Biochemist: The site on this dihydroneopterin aldolase, from a Marinimicrobia bacterium, is a helical surface and an adjoining loop, rich in charges and amides, with little hydrocarbon. How does a nanobody compete with water for such polar groups?

The target sequence is: MYKFLIKEIKIFGYHGVYQEEIKNGQNFYITISYKNILNKKSTIKLENTIDYSEVVKIVSKRFNFRRYNLMENLSKDIHSDIKNNFNVKDLSVEIKKHNPAVGNDVKYISTIYNG

The starting nanobody is: QVQLQESGGGLVQTGGSLRLSCKASGRTSNVVVMAWSRQAPGKQREFVASINLLLGKTYYSGSVKGRFTVSRDNAKETVYLQMNDLKPEDSAVYYCAAARRNFGPSSLENYDYWGRGTQVTVSS

Folding the sequences together gives this model.
Amino acid sequence: MYKFLIKEIKIFGYHGVYQEEIKNGQNFYITISYKNILNKKSTIKLENTIDYSEVVKIVSKRFNFRRYNLMENLSKDIHSDIKNNFNVKDLSVEIKKHNPAVGNDVKYISTIYNG
Amino acid sequence: QVQLQESGGGLVQTGGSLRLSCKASGRTSNVVVMAWSRQAPGKQREFVASINLLLGKTYYSGSVKGRFTVSRDNAKETVYLQMNDLKPEDSAVYYCAAARRNFGPSSLENYDYWGRGTQVTVSS
Repeated sequence: MYKFLIKEIKIFGYHGVYQEEIKNGQNFYITISYKNILNKKSTIKLENTIDYSEVVKIVSKRFNFRRYNLMENLSKDIHSDIKNNFNVKDLSVEIKKHNPAVGNDVKYISTIYNG
Repeated sequence: QVQLQESGGGLVQTGGSLRLSCKASGRTSNVVVMAWSRQAPGKQREFVASINLLLGKTYYSGSVKGRFTVSRDNAKETVYLQMNDLKPEDSAVYYCAAARRNFGPSSLENYDYWGRGTQVTVSS
């Protein structure tokens, strides 16, 4: 069983509840990880593997579908879209952003949804 | 839940073309894949073509590959089957199908919703 990681897909958007986020937008960094469900036969064929470009396309389409107030809901919907399109195990969706509304010198915040 | 209505069937001569439409209504936001199947008299229903509604990825049975094209218009919630170079063996009732998951798009048991079908008859 192989673990796959698509780290930090960068997409600009207007998600969030704060007025600065809604008005100005920001970059979001989306990380997808999963385990491929393979039969017990040893041969790995292209038709039996998940094309990572298709995963990125699904993430991008959901991300741009509408504006979300809460990253919890966006990550949950991305997770559902991937789960419905690919037969995967241990799917995790992380959405990272820099959030200037946090008072301390926080480098970023992330929402992680594992299902 | 989801209702599927096929149209565009009819009588056509060998070598001709026909375009089928399938309009989806109801809770269509749950649908991930739409497909076409067909059933000739006395035969089992067989997979023809499918399209993933998010990715646009298509699959075709070997018997129709290169002659048939499946496409979609998401704004109209409609899927089309363009059938070119038709042969008498293409004569069948064509059924539209829809699935909530993209697992084995050529496996007809994976489809949750079915239309009532439209007749295509190809004369010699």

Structural biologist: We can follow that through the substitutions, comparing each step with the incumbent, the best design so far. All structures and outcomes here come from evaluating modelled interfaces, not from measurement. Numbering is sequential along each chain, not by an antibody scheme.

Biochemist: What does L54M, in the binder's CDR2, do?

Structural biologist: Predicted binding is greatly improved, and this becomes the incumbent. The starting design has no reliable placement on the target, whereas M54 settles against target I58 and D81. Methionine is unbranched and flexible, so it may fit beside the isoleucine in a way that leucine cannot.

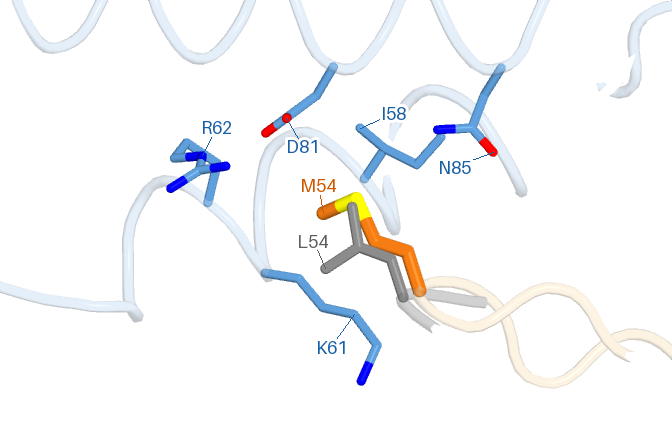
L54M near target I58, K61, R62 and D81, with the old side chain gray, the new one orange and target residues blue. Throughout, dashed lines are the polar contacts of just the one model drawn; some don't hold up in repeat predictions, and the text doesn't count them.

Biochemist: And F103Q with P105Y, in CDR3?

Structural biologist: Predicted binding is essentially unchanged, so the incumbent stays. Glutamine gives up the packing of F103 against target F86 and N87, and neither residue at 105 keeps hold of the target. Binder N102 gains a hydrogen bond to the backbone of target N85, which may offset the loss.

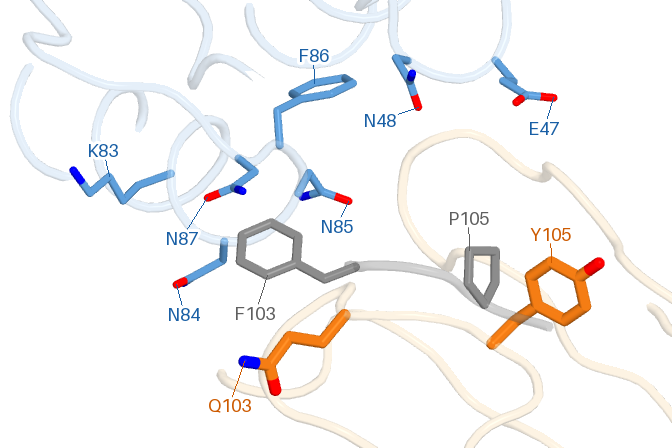
F103Q and P105Y, with target E47, N48, F86 and N87.

Biochemist: What about L55Y in CDR2 with R100Y in CDR3?

Structural biologist: The pair comes out far behind in the prediction. In the incumbent, L55 lies against target E54, K57 and I58, and its backbone hydrogen-bonds to that lysine, while R100 only grazes target N84. The variant has no dependable pose. Tyrosine may be too bulky for the leucine's place, but the two substitutions cannot be separated.

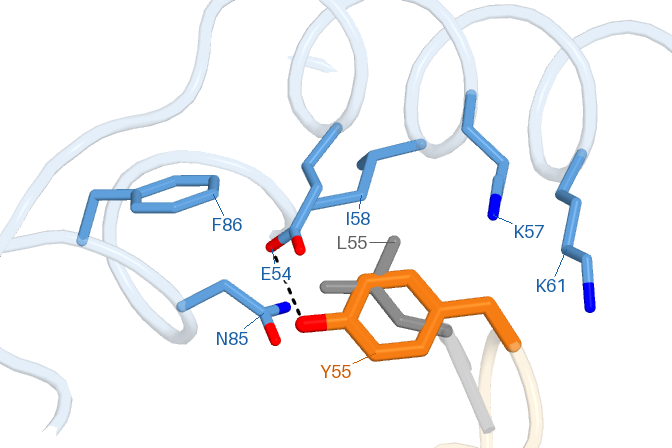
L55Y, with target E54, K57 and I58.

Biochemist: How do S106T and S107R fare in CDR3?

Structural biologist: They are favored by the calculation, and both join the incumbent. Neither position touches the target consistently, before or after, so the contacts do not explain the gain.

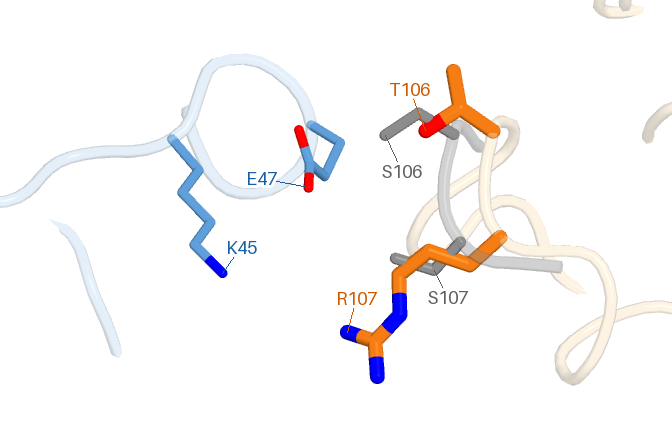
S106T and S107R, with target K45 and E47.

Biochemist: What happens with L55G and K57N in the binder's CDR2?

Structural biologist: Predicted binding is sharply reduced, and the model cannot place the variant with confidence. Glycine removes the side chain that rests on the target helix. Asparagine, short and neutral, cannot reproduce the salt bridge from binder K57 to target E54. Either loss could account for the result.

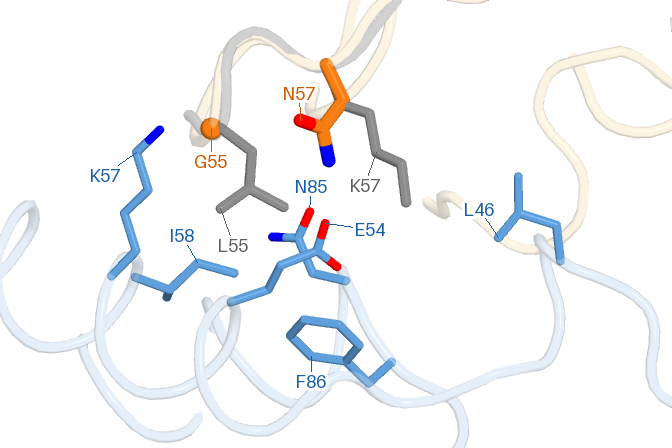
L55G and K57N laid onto the incumbent's pose, with target E54, K57 and I58.

Biochemist: And F103S alone?

Structural biologist: It comes out about level in the prediction and is not kept. The packing on target F86 and N87 goes, while binder M54 picks up target K61 and binder N102 again bonds to the backbone of target N85. With glutamine and serine both tolerated, the ring looks dispensable, perhaps because other contacts adjust.

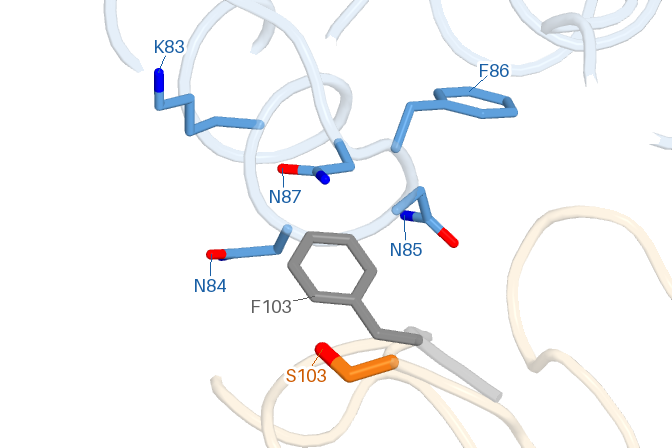
F103S, with target N85, F86 and N87.

Biochemist: What of Y59H in CDR2 with R101L in CDR3?

Structural biologist: The calculation strongly disfavors them. Binder Y59 has no lasting target contact and R101 merely brushes target K83 and N84, yet the variant loses any clear pose. Such light contacts do not explain so large an effect.

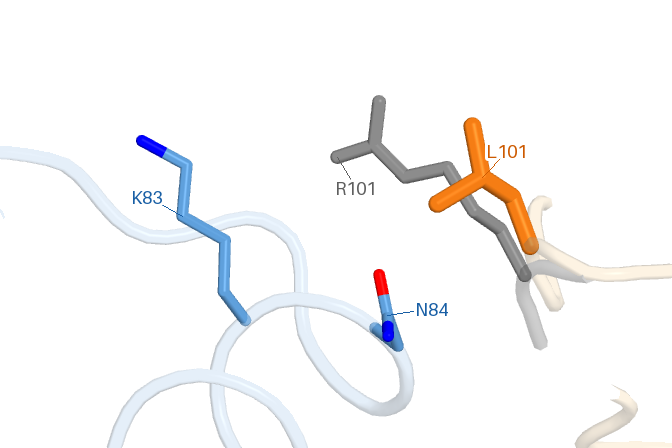
R101L laid onto the incumbent's pose, with target K83 and N84.

Biochemist: How about the binder substitutions M54E and N102H?

Structural biologist: Predicted binding drops steeply, with no trustworthy pose. In the incumbent, M54 rests on target I58 and D81, while N102 makes a backbone-to-backbone hydrogen bond with target N84 and leans on N85. A carboxylate beside an isoleucine and an aspartate would plausibly be both poorly solvated and repelled, though the histidine may contribute too.

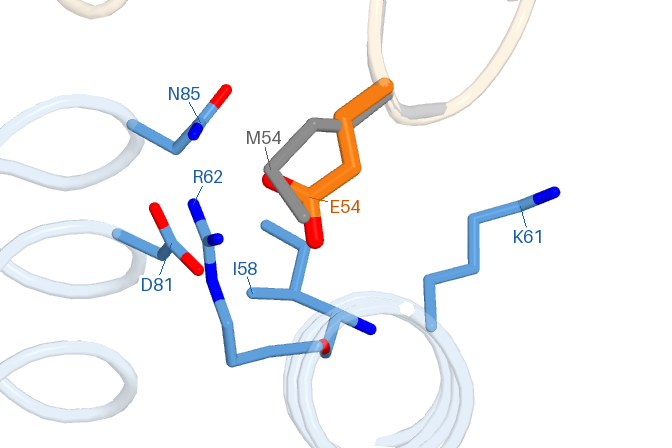
M54E laid onto the incumbent's pose, with target I58, R62 and D81.

Biochemist: What does Y59F do by itself?

Structural biologist: Predicted binding stays much the same, as does the incumbent. Neither ring holds a contact with the target, and the hydroxyl appears unnecessary. That does not tell us whether histidine is acceptable there.

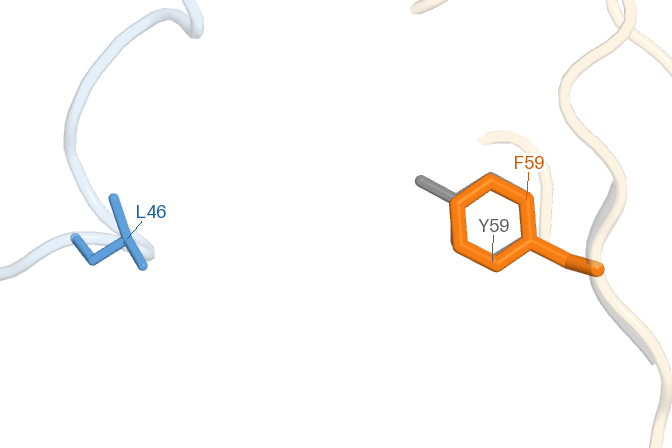
Y59F, with target L46.

Biochemist: And M54H together with F103M?

Structural biologist: That variant falls far behind in the prediction. Binder H54 still touches target D81 and adds a hydrogen bond to N85, but loses I58. M103 preserves the packing on target F86 and N87, and binder R101 now rests on target N84. Since position 103 has been forgiving, I suspect the histidine: a new polar bond may not repay the lost hydrophobic contact. The pairing leaves that unproven.

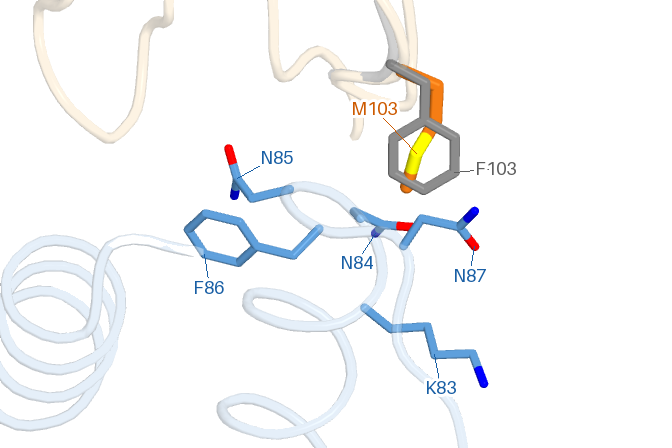
F103M, with target N85, F86 and N87.

Biochemist: What comes of R100S with N102R?

Structural biologist: They are heavily disfavored by the calculation, and no convincing pose remains. Serine shortens a residue that only skims target N84, while arginine puts a long, charged side chain where a compact amide meets target N84 and N85. The latter seems more disruptive, but neither is isolated.

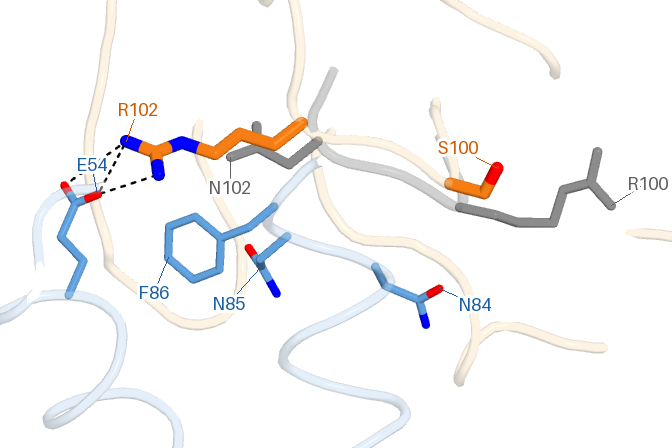
N102R and R100S, with target N84, N85 and F86.

Biochemist: And N102H on its own?

Structural biologist: Predicted binding is reduced. Histidine keeps both the backbone bond to target N84 and the packing on N85, so the contacts offer no evident cause. The loss is milder than with M54E alongside it, which suggests that the glutamate does harm of its own.

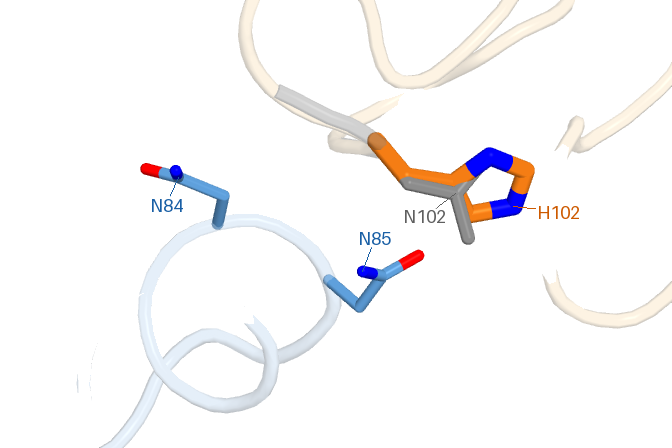
N102H, with target N84 and N85.

Biochemist: What about the binder's K57L with N102P?

Structural biologist: This pair trails far behind in the prediction and cannot be confidently positioned. Leucine has no charge to pair with target E54. Proline lacks a backbone NH and restricts the loop, so it could upset the main-chain bond to target N84. Either might be responsible.

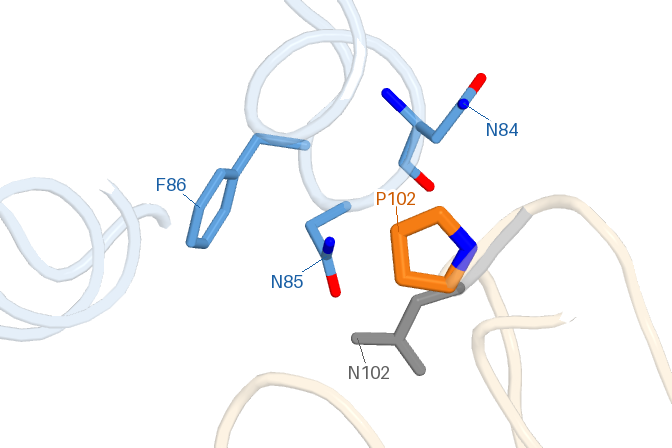
N102P laid onto the incumbent's pose, with target N84, N85 and F86.

Biochemist: How do L53V in CDR2 and P105I in CDR3 fare?

Structural biologist: Predicted binding is improved, and both are carried forward. Neither position has a persistent target contact before or after. However, binder M54 now also packs against target K61 and R62, and binder N102 gains the hydrogen bond to the backbone of target N85. The substitutions may let the loops seat their neighbors better, though I cannot credit either one alone.

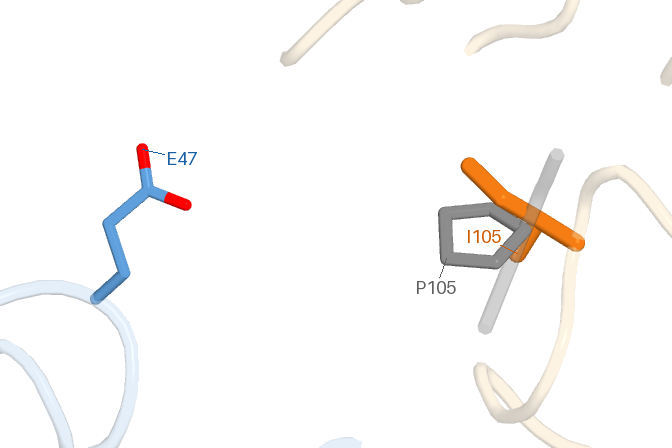
P105I, with target E47.

Biochemist: And N52D in CDR2 with N102V?

Structural biologist: The calculation disfavors them by a wide margin, leaving no credible pose. In the incumbent, both binder asparagines hydrogen-bond to target N85, with N102 also packing on it and bonding to the N84 backbone. Aspartate replaces a side-chain donor with a negative charge, and valine has no polar side chain, so this network may be disturbed from both sides.

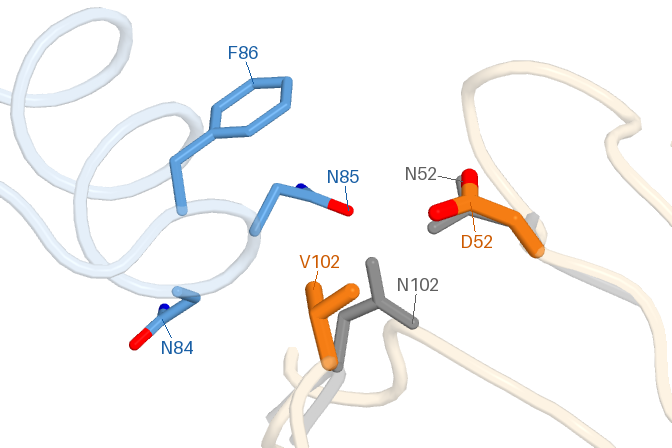
N102V and N52D laid onto the incumbent's pose, with target N84, N85 and F86.

Biochemist: What does N52S do alone?

Structural biologist: Predicted binding is greatly reduced. Serine loses the hydrogen bond to target N85, presumably because it is too short. Binder M54 also loses target R62, and binder N102 loses its bond to the N85 backbone. I infer that the N52 amide helps hold both loops in position.

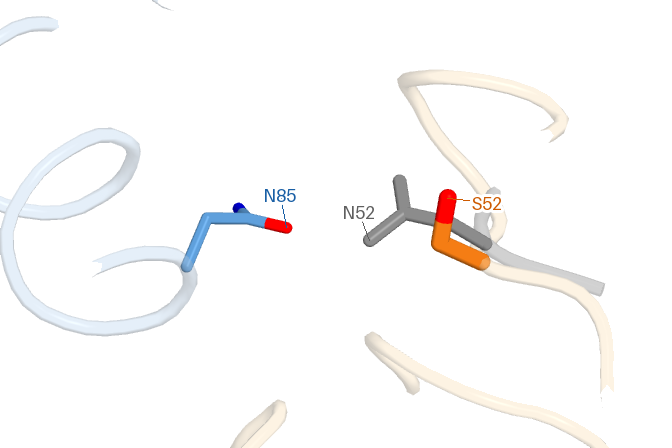
N52S, with target N85.

Biochemist: Which design is best overall?

Structural biologist: The one carrying L53V, L54M, P105I, S106T and S107R. It comes out far ahead of the start in the prediction, although its modelled interface is only moderately confident.

Its sequence is: QVQLQESGGGLVQTGGSLRLSCKASGRTSNVVVMAWSRQAPGKQREFVASINVMLGKTYYSGSVKGRFTVSRDNAKETVYLQMNDLKPEDSAVYYCAAARRNFGITRLENYDYWGRGTQVTVSS

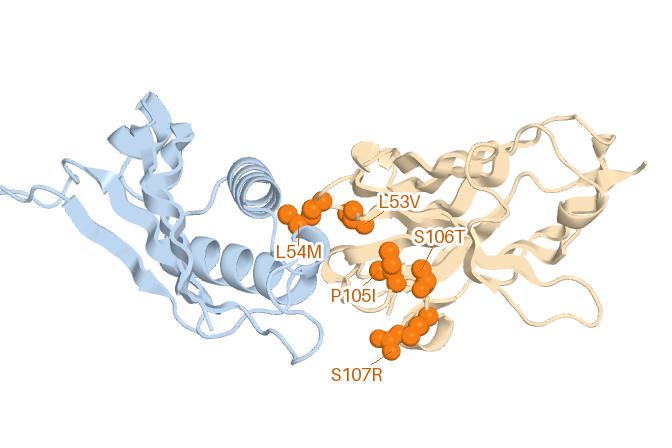
The whole final complex, with the target pale blue, the binder pale orange and side chains that differ from the start as orange spheres.

Biochemist: So what does this target want from a binder?

Structural biologist: The predictions favor a compact hydrophobic patch with well-placed polar partners around it. At binder position 54 they favor flexible methionine, lying across target I58, K61, R62 and D81. Next to it, binder L55 covers target E54, K57 and I58, and binder K57 supplies a positive charge for target E54, though the evidence for those two comes only from paired substitutions. They also favor asparagine at binder positions 52 and 102, engaging target N85 and the backbone of N84.

Binder F103 covers target F86 and N87 but appears replaceable. V53, I105, T106 and R107 in the binder are favored as the pairs in which they arrive, without steady contacts of their own. The calculation argues against serine at 52 and histidine at 102 and, less directly, against acidic or polar residues at 54, glycine or tyrosine at 55, a neutral residue at 57, and other replacements at 102. Even the lightly engaged binder R100 and R101 call for caution, since every variant that alters either falls far behind in the prediction.